The target was a bacterial polynucleotide kinase PNKP phosphatase domain-containing protein, possibly just one domain of it.

Target sequence: MKLMPDKTVIVDLDGTLALNKHRSHYIDKSSGRKPDWISYFEACDADLPNQSVIETVNALKKQGYRVHIFSARGDIVRAKTVEWLSLHGVEYDALTMREMDTYTADEILKRFWLLDLYPNYKKDILCVFDDRDKVVKMWRELGLTCFQVAEGNF

Starting minibinder: KLTAEEVFEIFKRRMREEVKEEVPGVTDEQIDKLADFLMMLDEMFDHYNGDIEDEDDLFDEDDFDDDEDGNINFADLFRMIKKAVVRKLQQ

Structure prediction before any mutation:
Amino acid sequence: MKLMPDKTVIVDLDGTLALNKHRSHYIDKSSGRKPDWISYFEACDADLPNQSVIETVNALKKQGYRVHIFSARGDIVRAKTVEWLSLHGVEYDALTMREMDTYTADEILKRFWLLDLYPNYKKDILCVFDDRDKVVKMWRELGLTCFQVAEGNF
Amino acid sequence: KLTAEEVFEIFKRRMREEVKEEVPGVTDEQIDKLADFLMMLDEMFDHYNGDIEDEDDLFDEDDFDDDEDGNINFADLFRMIKKAVVRKLQQ
Repeated sequence: MKLMPDKTVIVDLDGTLALNKHRSHYIDKSSGRKPDWISYFEACDADLPNQSVIETVNALKKQGYRVHIFSARGDIVRAKTVEWLSLHGVEYDALTMREMDTYTADEILKRFWLLDLYPNYKKDILCVFDDRDKVVKMWRELGLTCFQVAEGNF
Repeated sequence: KLTAEEVFEIFKRRMREEVKEEVPGVTDEQIDKLADFLMMLDEMFDHYNGDIEDEDDLFDEDDFDDDEDGNINFADLFRMIKKAVVRKLQQ
């Protein structure tokens, strides 16, 4: 019998399940160019997998936890994202992505999704995996346990 | 410039008006309860930097860039929250 049946694990994609450094130049403000978000998102099919995180999340799903991916990645690349997840063996139950033409900051967007989809989150959420400092701070301020998987000062 | 209290009241008033157009017969109290929860409005106003001049500026989507840390795009937020409030009231 599972210790915490029917609980959900929330998992970030960029910088957590998928390594996105190879495409960071598209949005690098120090370049003097305006960010090219479309090119940034479109290059996601070349991301390397973060095996440690993928294997950890898959083990939790095998134990019966629900896995819900929250990604601020633009949903214009939803098909590429689903293919990437399948290619790298990520097991998940749901994938929520940023709707086209939504410019809300990542931490506000993910907080909204949590409250909209999981109004009883203190009961229903086991933990969160994320990397970005601002977003990790938001998860912890809501009282959720967040495993910060990498440096996230960005 | 609008104060945080003025921004909050404009946001609530407009939310009530637009939700009632889509869900006739709903009360202000029902709308406010859902909107406040979905946005955690009191925490939102802790981040308001006082740069909004009027209601038109509050809901202006143009020239807003997520490059600026701590800035809130109220137009995006309003749209997302209204859609969720309407959906929940129609369930």

Every structure and binding outcome here came from computation, not experiment.

In trial 1, the model said that D66->L left the interface about as strong as in the starting design, which remained the parent. The aspartate, in a binder loop, had only grazed target W37 and Y103, whereas leucine settled against both and also reached F41 and R98. Extra hydrophobic contact here was not enough to improve the design.

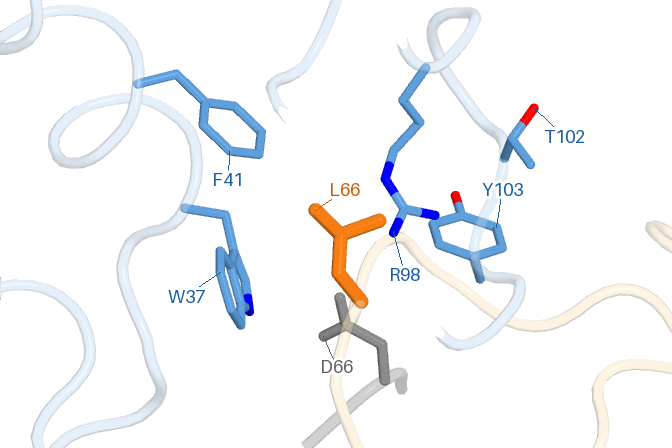
D66->L near target W37, F41, R98 and Y103, with the old side chain gray, the new one orange and target residues blue. Dashes in these pictures mark polar contacts in a single prediction; only those that persist from model to model count as bonds in the text.

Introduced into the binder in trial 2, E43->Y/D66->Y improved the predicted affinity, and this design became the parent. In helix 3, position 43 traded a salt bridge with target R111 for packing against I108 and R111. Binder Y66 lay against target W37, F41, R98, M100 and Y103 and hydrogen-bonded to the M100 backbone. Tyrosine offers both a ring and a hydroxyl, which plausibly suited this partly aromatic patch, but the pose also shifted, and neither mutation could be credited alone.

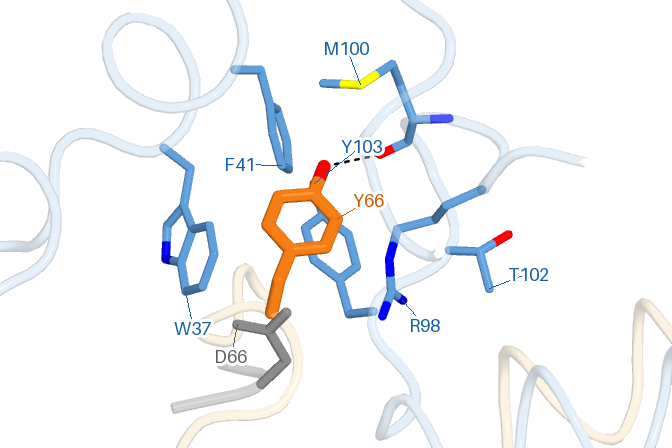
D66->Y among target W37, F41, R98, M100 and Y103, with the old binder overlaid on the new pose.

With R87->H in trial 3, the predicted affinity stayed about where it was, and the parent was kept. The arginine in helix 4 had formed a salt bridge with target D116, while histidine found no lasting partner. That bridge may have been dispensable, or offset by new contacts from binder F64 and D67 to target Y103.

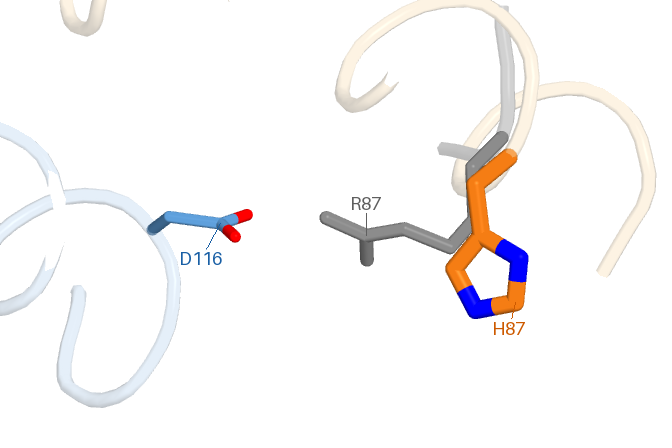
R87->H beside target D116.

Following D76->F in trial 4, the modelled complex was far less stable, and the mutation was dropped. The aspartate in helix 4 had touched target T102 and hydrogen-bonded to the backbone of Y103 and T104. Phenylalanine rested against target Y103 and L109 instead. Its bulky side chain cannot make those hydrogen bonds and probably suited this exposed backbone poorly.

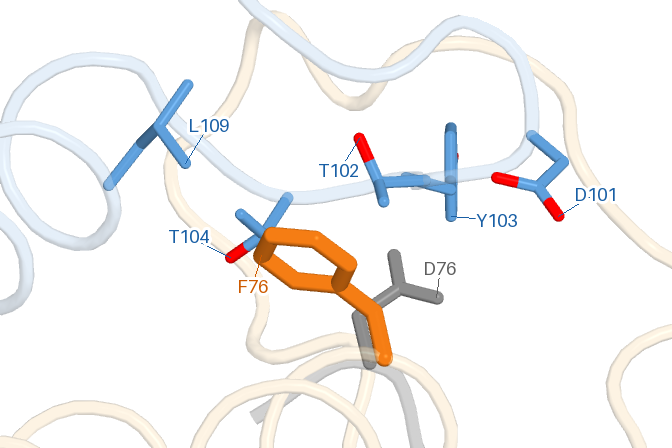
D76->F with target D101, T102, Y103, T104 and L109.

In trial 5, the variant M40->D brought a predicted gain in affinity and became the parent. The loop methionine had leaned on target R111 and L115. Aspartate kept the L115 contact and formed a salt bridge with R111, suggesting that this arginine was better served by an opposite charge. Elsewhere, binder D67 gained a backbone-to-backbone hydrogen bond with target Y103.

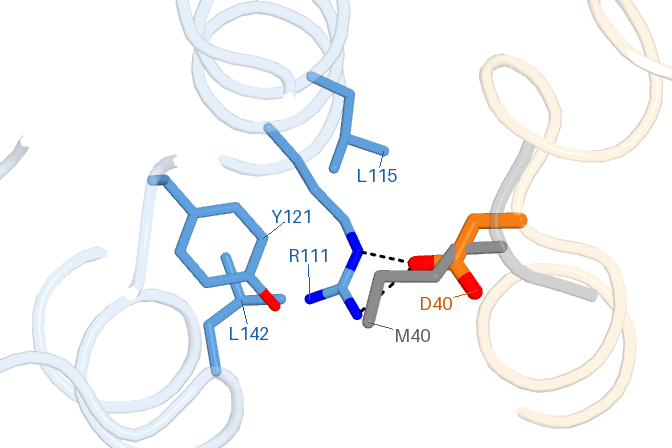
M40->D with target R111, L115, Y121 and L142.

In trial 6, L38->N appeared to leave the predicted affinity far lower, so the parent stood. The leucine in helix 2 had nestled against target F112, L115 and D116, but asparagine held no stable contact. Binder F37 also lost target L115 and P119, and binder D40 lost L115, although binder M39 picked up contacts. A polar amide on this largely hydrophobic surface seemed to unsettle its neighbours as well.

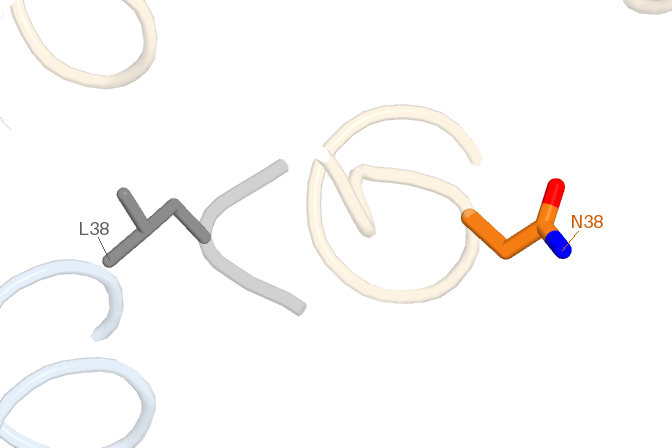
L38->N, with the old binder overlaid on the new pose and no target residue near enough to draw.

In trial 7, the model indicated that N73->Y/K88->L weakened the interface, and the pair was discarded. Loop position 73 switched its contact from target T104 to Y103. In helix 4, lysine had engaged target D116 through packing, a salt bridge and a hydrogen bond to its backbone, all of which leucine gave up. That loss was a plausible cause, though the mutations were not tested separately.

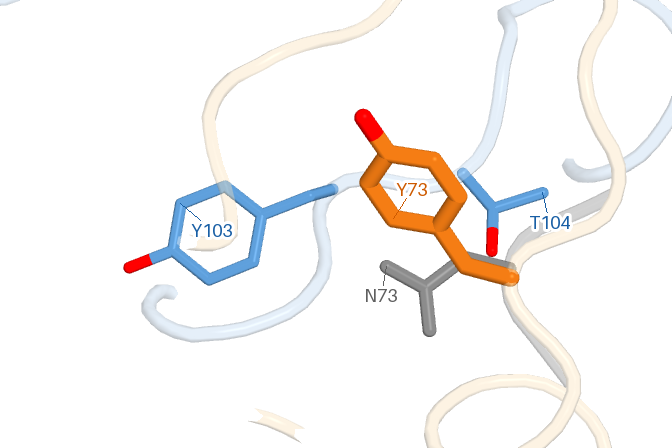
N73->Y beside target Y103 and T104.

Introduced in trial 8, F64->I roughly conserved the computed affinity, and the parent was unchanged. Both side chains at this loop position lay against target Y103, so the contact did not appear to require an aromatic ring.

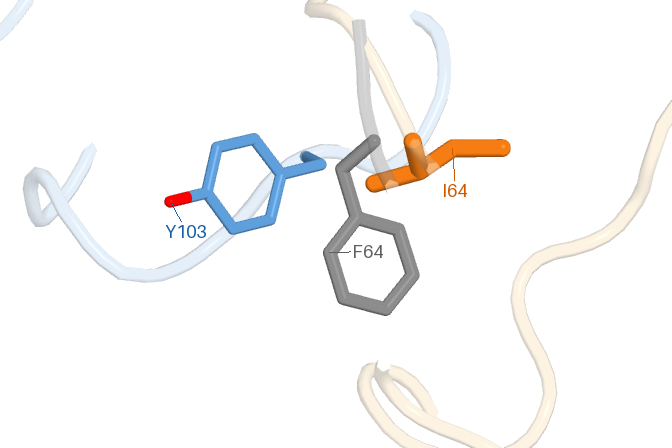
F64->I beside target Y103.

With H47->K in trial 9, the predicted affinity rose, and the variant became the parent. The histidine in helix 3 had made no persistent contact. Lysine reached target E107 and I108 and formed a salt bridge with E107. Its long hydrocarbon stem and positive tip likely suited this pairing of a hydrophobic residue with an acidic one. Among other shifts, binder M44 gained contact with target I108 while binder I72 lost it.

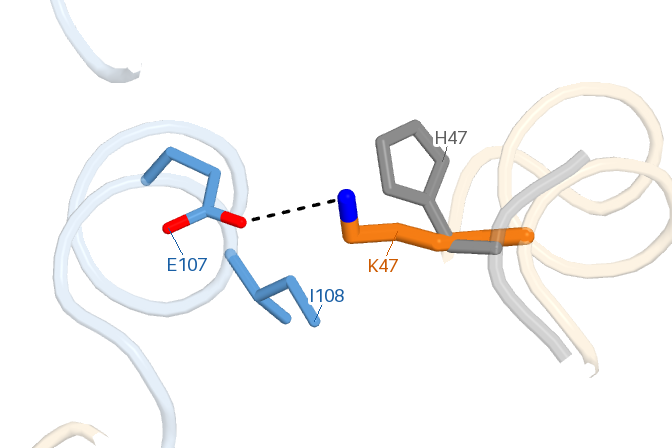
H47->K beside target E107 and I108.

Following Y43->K in trial 10, the complex was predicted to be far less stable, and tyrosine was retained. Its ring had rested on target R111, which lysine scarcely reached, and binder K47 also lost its packing against target E107. Removing the ring while placing a positive charge near an arginine may have combined poorer packing with repulsion.

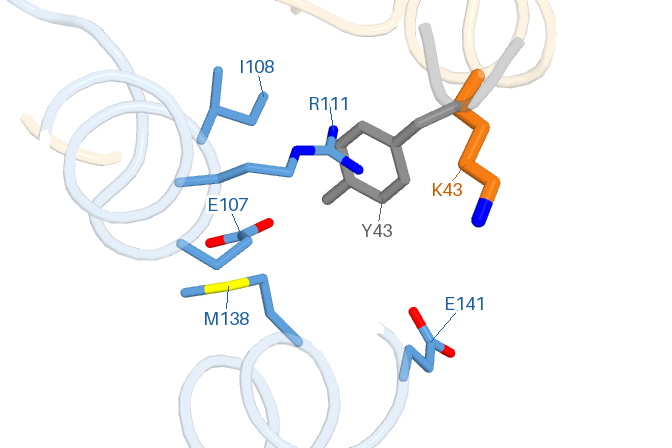
Y43->K with target E107, I108, R111, M138 and E141.

In trial 11, the variant D76->E showed a predicted loss of affinity and was set aside. Glutamate preserved the hydrogen bonds to target Y103 and T104, so its own contacts did not explain the result. Binder Y66, however, lost its hydrogen bond to target M100 and its contact with T102, and binder D67 lost target W37. The extra methylene may have nudged the binder's loop out of place.

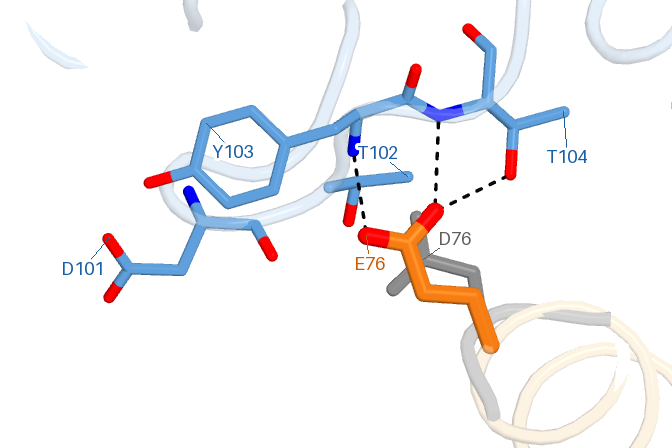
D76->E with target D101, T102, Y103 and T104.

In trial 12, it seemed that K47->F left the expected affinity lower, and lysine stayed. Phenylalanine still lay against target E107 and I108 but could not form the salt bridge. Since both histidine and phenylalanine fared worse than lysine here, the charge pair probably mattered more than simply covering the surface.

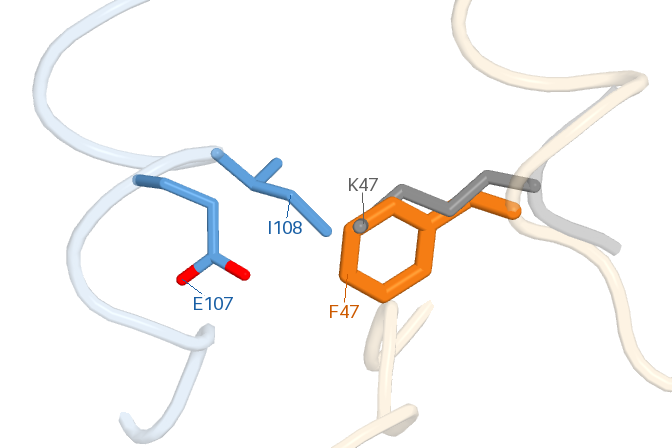
K47->F beside target E107 and I108.

In trial 13, the model said that M44->Q/D65->E weakened the interface, and neither mutation was kept. The methionine in helix 3 had sat against target I108, which glutamine only brushed. Loop position 65 remained at the fringe of target K34, P35, W37 and Y103 with either acid. Lost hydrophobic packing at position 44 was a reasonable explanation, but the pair could not establish it.

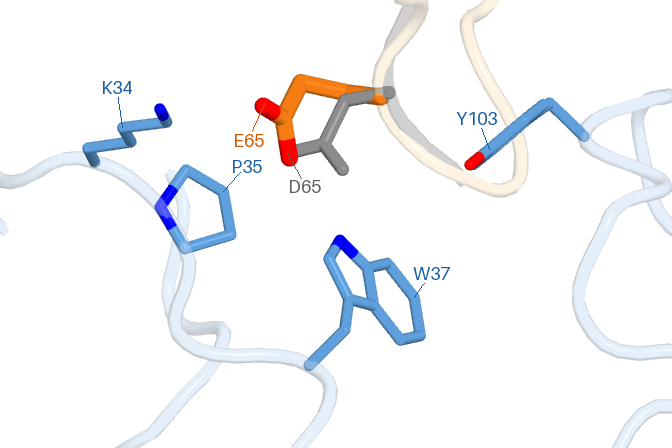
D65->E with target K34, P35, W37 and Y103.

Introduced together in trial 14, D69->H/D76->Y compromised the predicted affinity and were not carried forward. Loop position 69 lost its salt bridge with target K134. Tyrosine at 76 touched target D101 and Y103 but gave up the aspartate's hydrogen bonds, and binder D67 lost its own to the backbone of target Y103 and D106. Both mutations removed polar interactions, so either could have contributed.

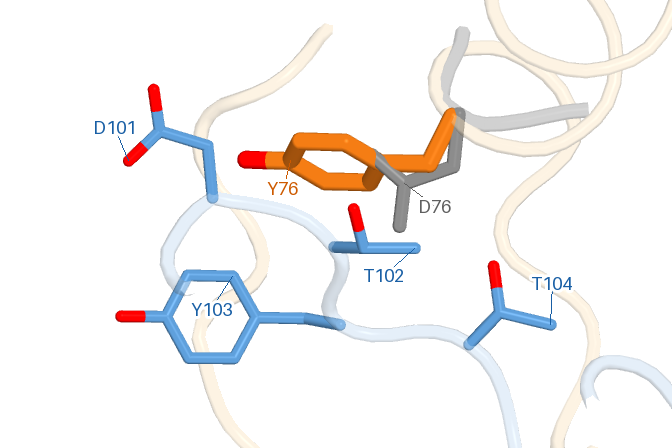
D76->Y with target D101, T102, Y103 and T104.

With D65->Y in trial 15, the modelled affinity hardly moved, and the parent remained. Aspartate had skimmed target K34, P35, W37 and Y103, and tyrosine skimmed only Y103, suggesting a peripheral position. Binder Y66 lost its hydrogen bond to target M100 here too, without a clear penalty, which cautioned against blaming that bond alone for trial 11.

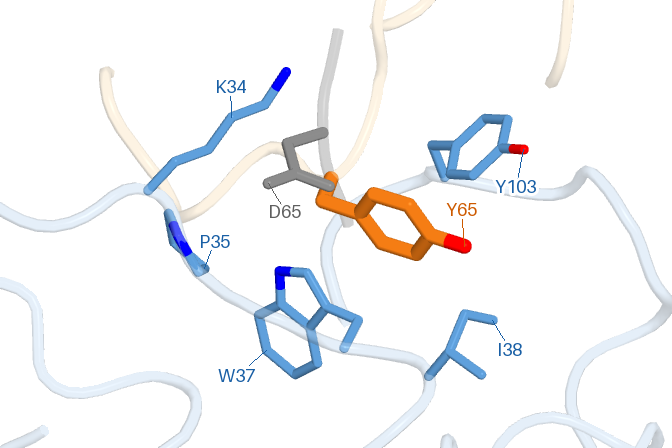
D65->Y with target K34, P35, W37, I38 and Y103.

Following Y43->M/D76->E in trial 16, the computed complex was less stable, and the pair was dropped. Methionine made only glancing contact with target R111, where tyrosine had packed. Glutamate again kept the hydrogen bonds to target Y103 and T104 while binder Y66 lost contact with target M100 and T102. Because D76->E had been unfavorable alone, the cost of Y43->M, if any, remained unclear.

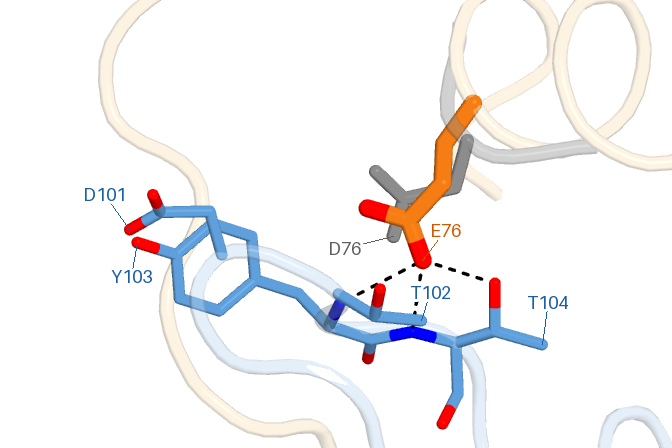
D76->E in the double mutant, with target D101, T102, Y103 and T104.

In trial 17, the variant D69->Y gave a predicted loss of affinity, and aspartate was retained. It had formed a salt bridge with target K134, which tyrosine hardly touched. The mutation also removed a negative charge near target E107, so the bridge apparently outweighed that repulsion, although several contacts shifted elsewhere too.

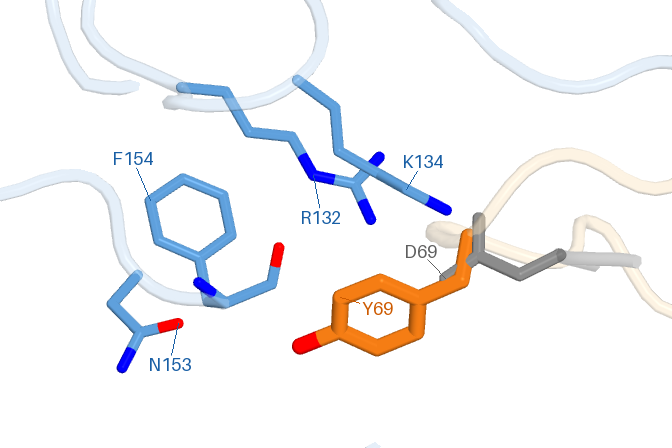
D69->Y with target R132, K134, N153 and F154.

In trial 18, D76->S seemed to leave the predicted affinity about where it was, and the parent was kept. Serine touched target T102 and Y103 and preserved the hydrogen bond to the Y103 backbone, though not those to T104. Binder R79 gained a salt bridge with target D101, while binder D67 lost hydrogen bonds. Set beside phenylalanine and glutamate, serine suggested that a short polar side chain mattered more here than negative charge.

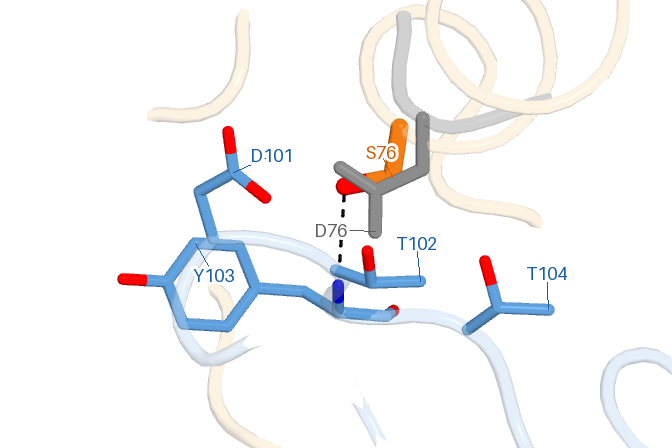
D76->S with target D101, T102, Y103 and T104.

The best design overall was the parent established in trial 9, carrying M40->D/E43->Y/H47->K/D66->Y. It was predicted to bind far better than the start, and its interface was modelled with confidence.

Final sequence: KLTAEEVFEIFKRRMREEVKEEVPGVTDEQIDKLADFLMDLDYMFDKYNGDIEDEDDLFDEDDFDYDEDGNINFADLFRMIKKAVVRKLQQ

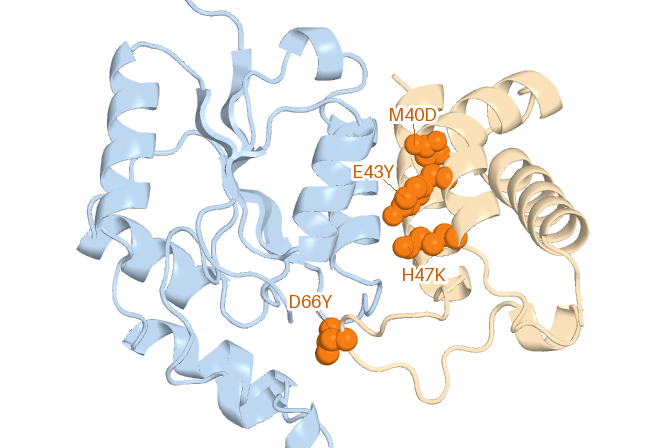
The whole final complex, with the target pale blue, the binder pale orange and side chains that differ from the start as orange spheres.

Taken together, the predictions favored a hydrophobic contact surface bordered by complementary charges. Binder F37, M80, I81 and A84 covered the patch formed by target L109, F112, L115 and P119, although these binder positions were never varied. Beside them, leucine was strongly preferred to asparagine at 38, and binder M44 supplied nonpolar contact with target I108. The favored charges were an acid at 40 for target R111, a lysine at 47 for target E107 and an acid at 69 for target K134. Binder K88, facing target D116, also looked worth keeping, on less direct evidence.

The predictions also favored tyrosines at 43 and 66, which arrived as a pair, the first against target R111 and the second among target W37, F41 and Y103. Position 76 did best with a short hydrogen-bonding residue, aspartate or serine, facing the target backbone around Y103. Binder positions 64, 65 and 87 tolerated the replacements tried. The changes to avoid, by these predictions, were a longer or aromatic side chain at 76, a small polar residue at 38, a positive charge at 43, and an aromatic ring in place of the salt bridge at 47 or 69.